Engineer: The target is a cold-shock protein from Actinospicaceae: MATGTVKWFSVAEKYGFIVPDEVGKDVFVHMSALVAARIPYLDDGTRVSFDLNESTGKRTTGNLDLLAGDPSEAVAAS

The starting minibinder is: SRQERQRRLIKRMRRVIGRLLTLTEGDPEALSMVFAVAIAVNDVDSALIAARGRMSRSVKRAIRIAHRRIRELRDAYPQYAGLLNELDRLIDQL

Computed backbone of the complex, before any changes:
């Protein structure tokens, strides 16, 4: 499990990148990872956890999840 | 400014990559190669930010890698050459 901050994500283009907390290159995120996690979108600066799938020769994300502790998004929506 | 222009070029590249993702979503091998192109373009963007828009050694290396990934995809899937040529053209304007 790794953690990081969403650099950007575009629903229209179906991909984006996460800046990992550990030293390393930005991590590619495809829309399929959001769909699997039932996350409809990612705003810039959102804190996330994820697994890196490195065995395929590409760095893709699995088990994507939000790191927000309190339901801050629900409060903003209300 | 040069950095604003570079940022606009990167955004245009993102749109071309998005089109490639849509066109290749039914072909896992092609899709994997589009992922490699997306990563390479993001590396160019990161290198430009770190260099404050200057054409540093790191930026030039990232650009060479991006061109190589685009060429690999174009060689394997010539049907996407139009979009891939557009990516090369946009990179050359940085």
């Amino acid at each position: 499990m790794a953690t990081g901050t969403v650099k950007w994500f575009s629903v229209a283009e179906k991909y984006g990148f996460i800046v990992p907390d550990e030293v390393g290159k930005d991590v590619f995120v495809h829309m399929s990872a959001l769909v699997a996690a039932r996350i409809p979108y990612l705003d810039d600066g959102t804190r996330v956890s994820f697994d890196l799938n490195e065995s395929t020769g590409k760095r893709t994300t699995g088990n994507l999840d939000l790191l927000a502790g309190d339901p801050s998004e629900a409060v903003a929506a209300s | 400014s040069r950095q604003e222009r570079q940022r606009r070029l990167i955004k245009r590249m993102r749109r071309v990559i998005g089109r490639l993702l849509t066109l290749t979503e039914g072909d896992p091998e092609a899709l994997s190669m589009v992922f490699a192109v997306a990563i390479a373009v993001n590396d160019v963007d990161s290198a430009l930010i770190a260099a404050r828009g200057r054409m540093s050694r790191s930026v030039k290396r990232a650009i060479r890698i991006a061109h190589r990934r685009i060429r690999e995809l174009r060689d394997a899937y010539p049907q996407y050459a139009g979009l891939l040529n557009e990516l090369d053209r946009l990179i050359d304007q940085l």

Analyst: All structures and outcomes here are computed rather than measured, with each effect coming from a comparison of predicted interfaces.

Engineer: With the starting design as the template, what happens with Leu21Ala and Glu25Ile in the binder's first helix?

Analyst: That variant ranks far worse. In the template, Leu21 rests against the target's Tyr15 and His30, and Glu25 forms a salt bridge with its Lys14. The variant has no reliable placement on the target. Losing both hydrophobic bulk and a charge pair could explain that, but the two effects can't be separated.

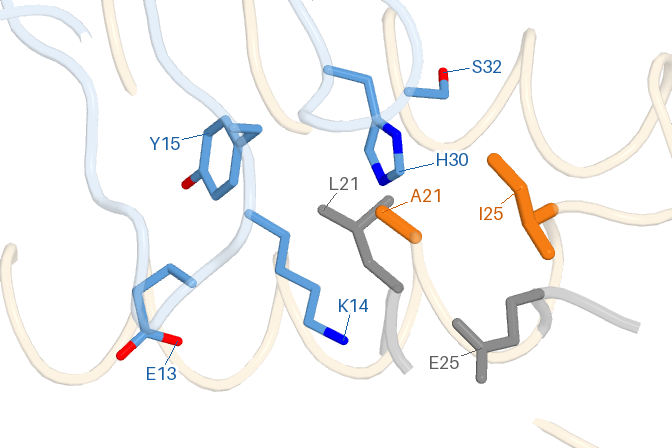
Leu21Ala and Glu25Ile near the target's Lys14, Tyr15 and His30, with old side chains gray, new ones orange and target residues blue. The close-ups each come from a single predicted structure, whose polar contacts are dashed; a bond that most other predictions lack is treated as absent in the text.

Engineer: What about Leu21Ile with Ala38Lys and Asp43Glu, those two in the second helix?

Analyst: The combination is expected to hurt badly, and the binding mode becomes uncertain. The template's Ala38 sits against the target's Tyr15 and Phe28, while Asp43 pairs with the target's Lys25. A long, charged lysine seems ill suited to that aromatic spot, though any of the mutations could contribute.

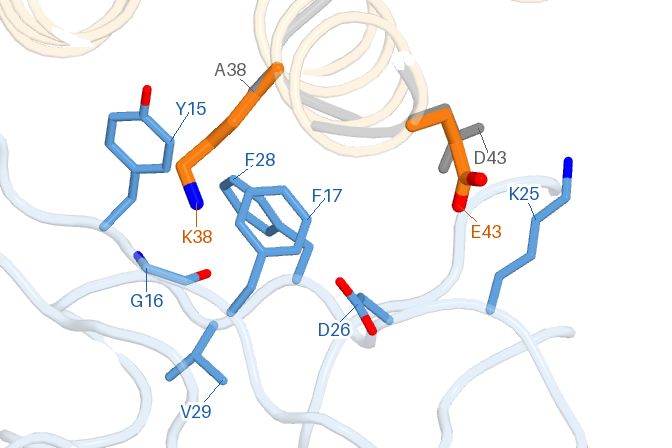
Ala38Lys and Asp43Glu, overlaid on the template's pose, with the target's Tyr15, Lys25 and Phe28.

Engineer: Suppose Leu21Ala comes with Glu25Met.

Analyst: It ranks far worse, with no dependable docking. Methionine is more flexible than isoleucine but equally unable to form a salt bridge with the target's Lys14, and alanine again offers the aromatic rings much less surface than leucine.

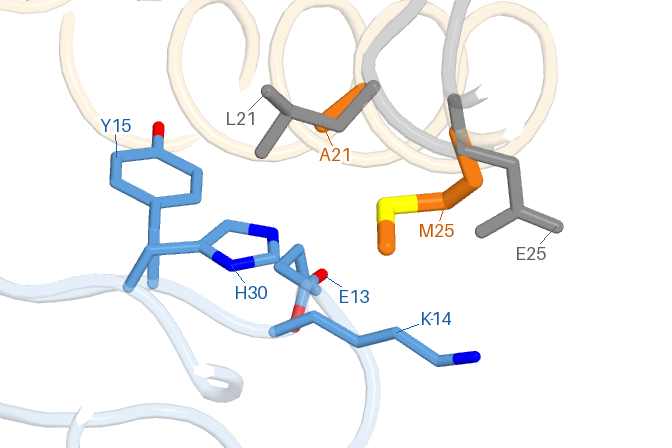
Leu21Ala and Glu25Met beside the target's Lys14, Tyr15 and His30.

Engineer: How do Gly18Glu, Leu21Asn and Asn42Asp fare together?

Analyst: Far worse than the template, and the model can't settle on an arrangement. Gly18, in the first helix, only grazes the target's Glu13 and Tyr15. Asn42, in the second, hydrogen bonds to the target's Lys7 and Asp26 and touches its Phe17. The new acids might be repelled by Glu13 and Asp26, while position 21 loses its hydrophobic character.

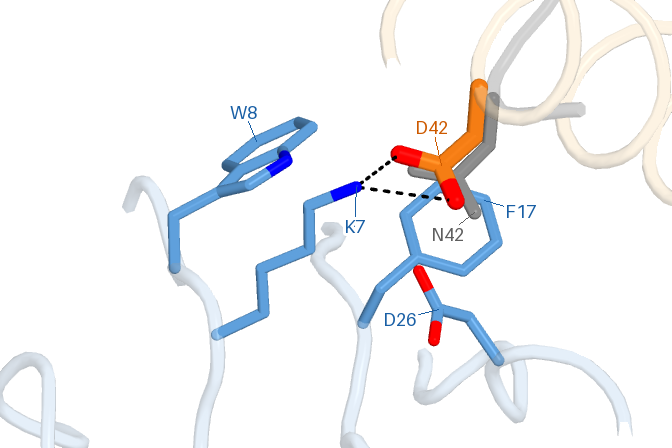
Asn42Asp among the target's Lys7, Trp8, Phe17 and Asp26.

Engineer: And Gly18Arg with Ser46Tyr?

Analyst: These are predicted to hurt greatly, leaving the complex poorly defined. Ser46, in the second helix, hydrogen bonds to the target's Asp26 in the template. Both mutations put a large side chain in place of a tiny one, so crowding is plausible at either site.

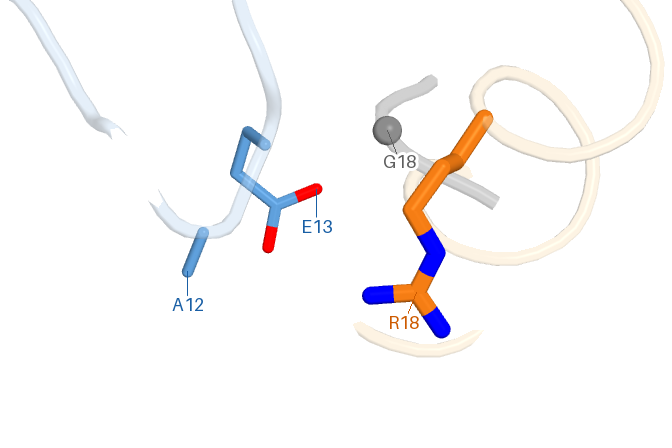
Gly18Arg near the target's Ala12 and Glu13.

Engineer: What does Leu21Ile do alongside Ala38Leu?

Analyst: The variant ranks far worse and lacks a trustworthy fit. Both positions stay hydrophobic, so shape is the likelier problem. Leucine may be too large where alanine meets the target's Tyr15 and Phe28, although this pair alone can't clear the isoleucine.

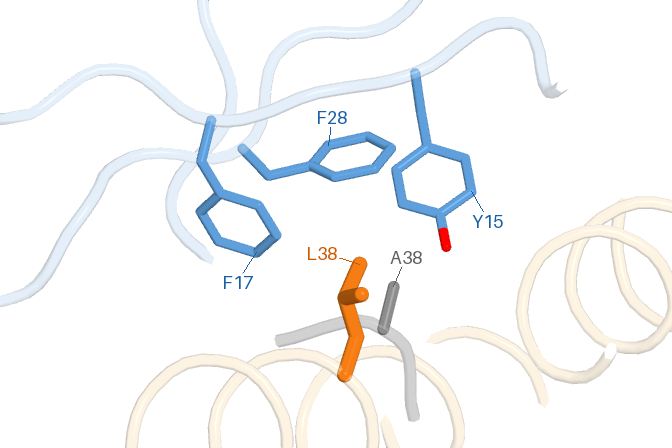
Ala38Leu facing the target's Tyr15, Phe17 and Phe28.

Engineer: What about Arg14Asn alone, in the first helix?

Analyst: The ranking is about the same. Arginine lies against the target's Trp8 and Tyr15, and asparagine keeps both contacts while hydrogen bonding to Tyr15. The positive charge appears dispensable here. The starting design remains the template.

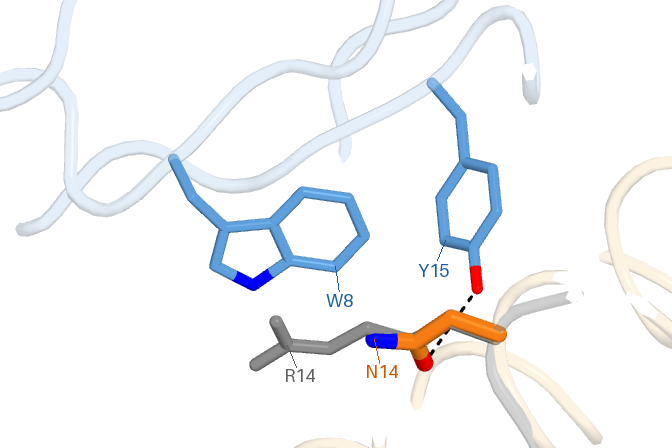
Arg14Asn next to the target's Trp8 and Tyr15.

Engineer: And Leu21Ile by itself?

Analyst: It ranks better and becomes the template. Leucine touches the target's Tyr15 and His30, whereas isoleucine touches Tyr15 and Lys14. Its branched shape may fit the hydrocarbon stretch of that lysine well in this setting. The result also points to Ala38Leu as the damaging mutation in their earlier pairing.

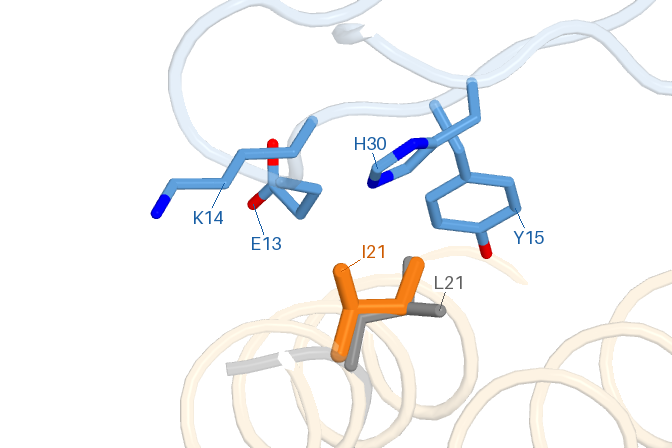
Leu21Ile with the target's Lys14, Tyr15 and His30.

Engineer: On that template, how do Gly18Ser and Ala38Leu come out?

Analyst: They rank far worse, with no convincing bound arrangement. Serine is a modest addition near the target's Glu13, and its effect is unresolved. Leucine at 38 is the stronger suspect, since it presumably keeps the helix from approaching the target's Tyr15 and Phe28.

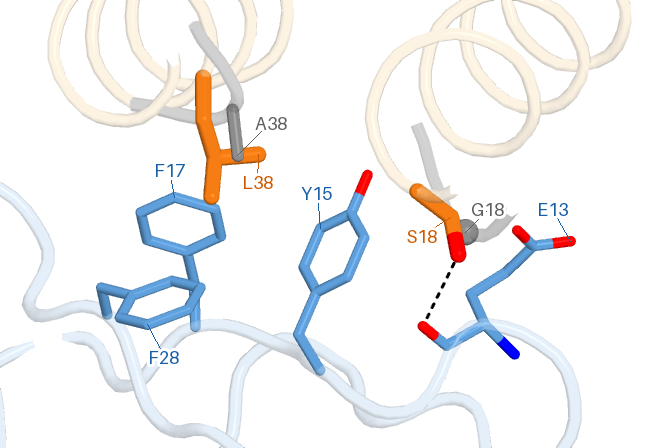
Ala38Leu and Gly18Ser with the target's Glu13, Tyr15, Phe17 and Phe28.

Engineer: What comes of Ile17Ala in the first helix with Ala36Val in the second?

Analyst: Essentially no change in rank, so the template stays. Alanine at 17 still reaches the target's Tyr15, and position 36 has no lasting target contact either way. The binder's Arg14 gains a backbone hydrogen bond with Tyr15 but also nears the target's like-charged Lys7. Bulk at 17 seems optional.

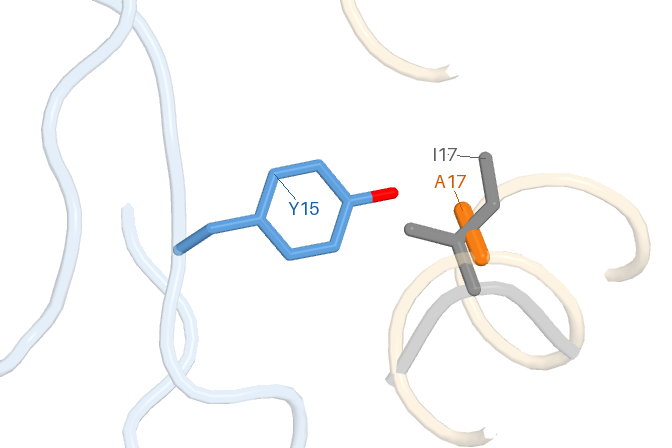
Ile17Ala beside the target's Tyr15.

Engineer: How about Gly18His with Ser32Asp?

Analyst: That pair is expected to hurt severely. Histidine presses against the target's Glu13 and Lys14, where glycine made only glancing contact. Aspartate, in the second helix, leans on the target's Lys58, which serine only brushed. These closer contacts don't explain the drop, though every replacement of Gly18 so far belongs to a much poorer variant.

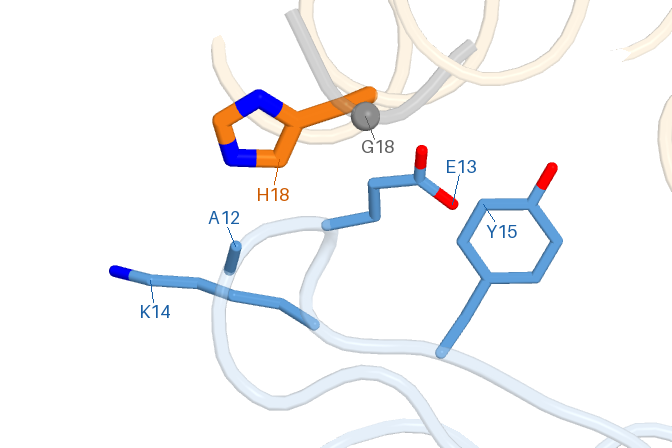
Gly18His near the target's Glu13, Lys14 and Tyr15.

Engineer: What is the effect of Arg15His in the first helix and Ile39Leu in the second?

Analyst: The variant ranks worse. Histidine keeps arginine's contact with the target's Glu13 and adds a hydrogen bond. But Ile39 sits against the target's Phe17 and Phe28, and leucine only skims Phe17, Lys25 and Asp26. Despite some gains elsewhere, the binder also loses Glu25's salt bridge, Phe35's contact with the target's His30 and Ala38's with Tyr15. Leucine's shape may be shifting the helix on the aromatic surface.

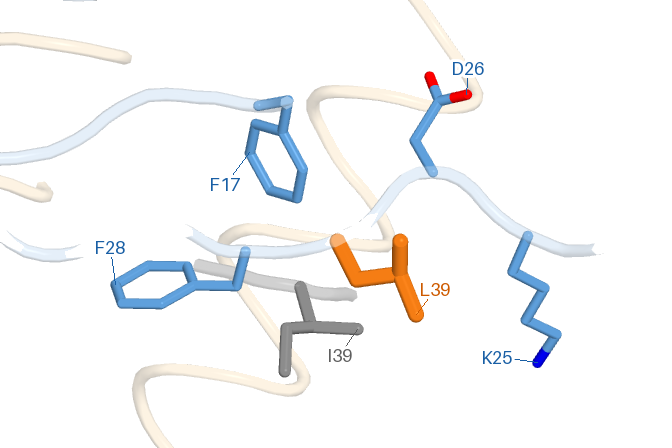
Ile39Leu with the target's Phe17, Lys25, Asp26 and Phe28.

Engineer: And Glu25Lys together with Asn42Gln?

Analyst: A large drop in rank. The new lysine gives up the salt bridge to the target's Lys14 and finds no regular partner. Glutamine still touches the target's Phe17 but hydrogen bonds to Trp8 instead of Lys7 and Asp26. The binder's Phe35, Ala38 and Ile39 all lose aromatic contacts, suggesting that charge reversal, the longer amide or both unseat the second helix.

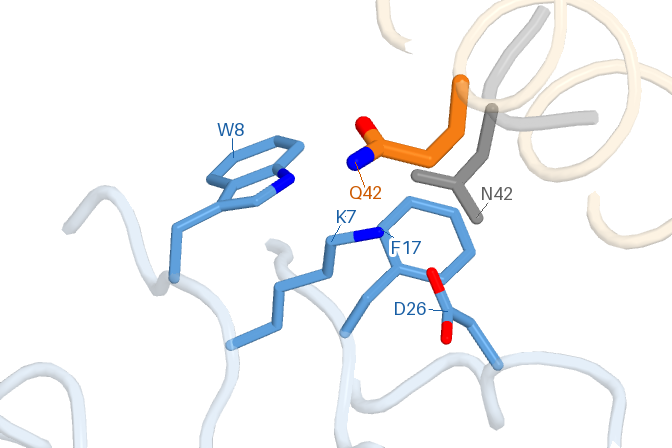
Asn42Gln among the target's Lys7, Trp8, Phe17 and Asp26.

Engineer: What happens with Asn42His and Ser46Asn?

Analyst: They are expected to help, and both enter the template. Histidine keeps the hydrogen bond to the target's Asp26 and lies against its Lys7 and Phe17. Asn46 hydrogen bonds to Lys7 and Asp26, which serine scarcely reaches in the preceding template. The binder's Thr22 gains a hydrogen bond to the target's Lys14, while Asp45 loses its salt bridge to Lys7. A polar ring beside an amide seems to suit this mixed aromatic and charged patch, though neither earns the credit alone.

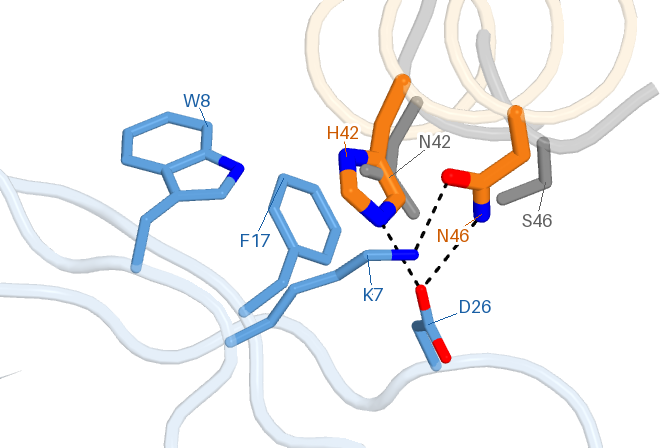
Asn42His and Ser46Asn with the target's Lys7, Phe17 and Asp26.

Engineer: How does Ile21Leu do with Ile49Thr, in the second helix?

Analyst: It ranks about level with the template and isn't kept. Leucine retains the contacts with the target's Lys14 and Tyr15 and adds His30. Neither residue at 49 engages the target consistently. The binder's Ser32 and Ile39 pick up contacts with the target's Lys58, to no evident benefit.

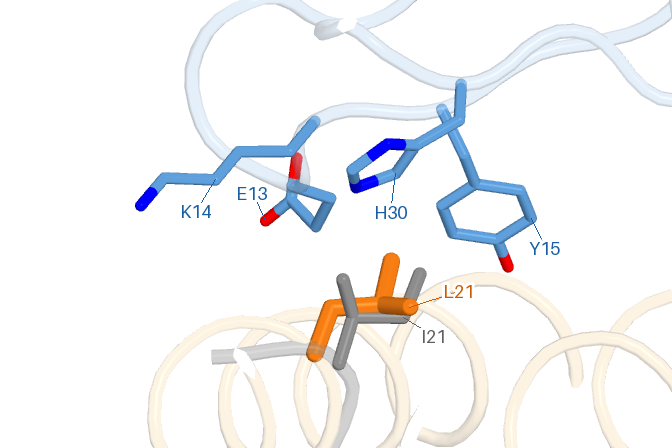
Ile21Leu beside the target's Lys14, Tyr15 and His30.

Engineer: And Ile21Leu with nothing else?

Analyst: No real difference, so isoleucine stays. Leucine again adds the target's His30, and the binder's Ser32 hydrogen bonds to Lys58. Isoleucine's earlier advantage evidently depends on context, perhaps because leucine now reaches the target's Lys14 too.

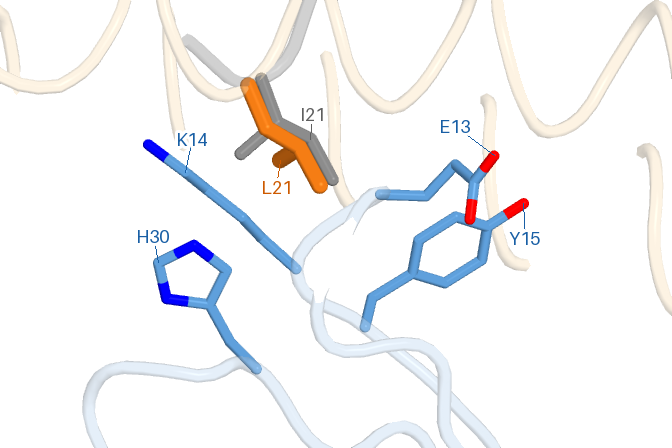
Ile21Leu with the target's Glu13, Lys14, Tyr15 and His30.

Engineer: What if Ile21Leu comes with Glu29Val in the second helix and Leu73Phe in the third?

Analyst: That ranks better, and all three are carried forward. Leucine makes the same contacts as when it is neutral alone, so the gain probably involves the other mutations, though neither position holds a target contact before or after. The binder's Ile39 now meets the target's Arg59, and Asp43 switches its salt bridge from the target's Lys25 to Arg59. An indirect adjustment of the helices is possible, but the contacts don't establish it.

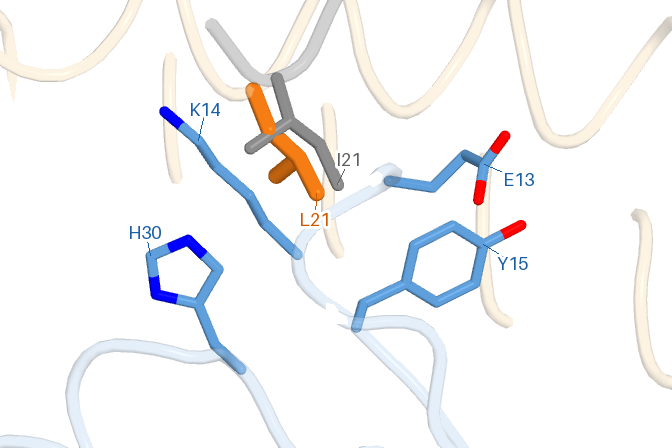
Ile21Leu near the target's Lys14, Tyr15 and His30.

Engineer: How do Ala38Arg and Ile39Val compare with that template?

Analyst: They rank far worse, and the binder's position becomes unreliable. Arginine brings bulk and charge to alanine's place against the target's Tyr15 and Phe28, likely repeating the crowding suspected for lysine and leucine. Valine also shortens the side chain that touches the target's Phe17, Phe28 and Arg59.

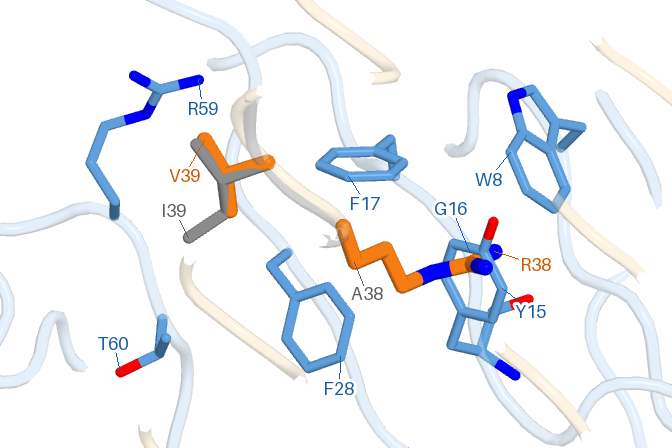
Ala38Arg and Ile39Val, overlaid on the template's pose, with the target's Tyr15, Phe17, Phe28 and Arg59.

Engineer: What about Arg15Tyr with Glu25Ala?

Analyst: The ranking hardly moves, and the template stands. Arginine and tyrosine both just brush the target's Glu13. Alanine removes the salt bridge to the target's Lys14, so that bridge looks dispensable here. This suggests that the earlier losses involving Glu25 owe more to the accompanying mutations or the particular replacement.

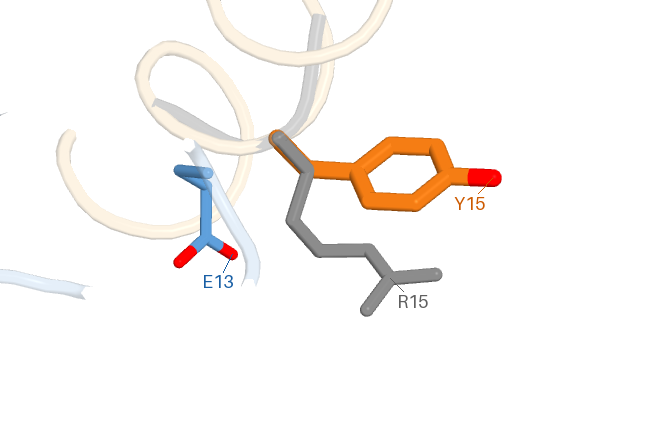
Arg15Tyr near the target's Glu13.

Engineer: Which design is best overall?

Analyst: The one carrying Glu29Val, Asn42His, Ser46Asn and Leu73Phe, with leucine restored at 21. It ranks far better than the start, and its predicted interface is confident. Its sequence is: SRQERQRRLIKRMRRVIGRLLTLTEGDPVALSMVFAVAIAVHDVDNALIAARGRMSRSVKRAIRIAHRRIREFRDAYPQYAGLLNELDRLIDQL

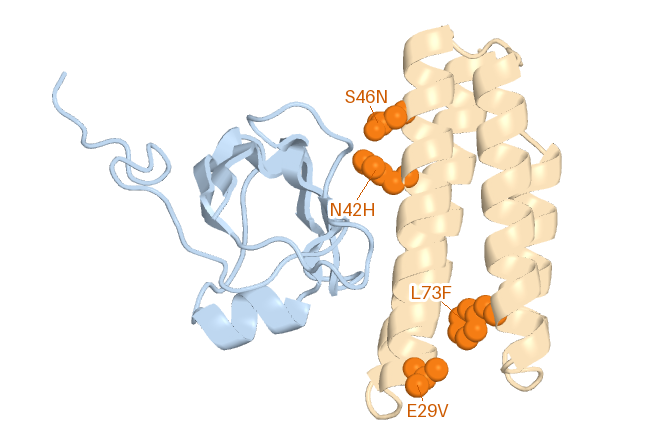
The final complex, with the target pale blue, the binder pale orange and side chains that differ from the start as orange spheres.

Engineer: So what does this target want from a binder?

Analyst: The predictions favor close, mostly hydrophobic coverage of the aromatic residues on its strands. Leucine or isoleucine at binder position 21 covers the target's Tyr15 and Lys14. In the second helix, Phe35 meets the target's Phe28 and His30, a small Ala38 fits against Tyr15 and Phe28, and Ile39 spans Phe17, Phe28 and Arg59.

Beside that core, the predictions favor the binder's His42 and Asn46 together, giving neutral hydrogen-bonding partners to the target's Asp26 and Lys7. Binder Thr22 and Asp43 add polar links to the target's Lys14 and Arg59. Val29 and Phe73 are favored as a pair, without direct contact, while binder positions 14, 15 and 17 appear tolerant and Glu25's salt bridge optional.

The clearest thing to avoid is bulk at 38. Replacing Gly18 or Ile39, or putting alanine or asparagine at 21, also looks unfavorable, though that evidence comes only from combined mutations.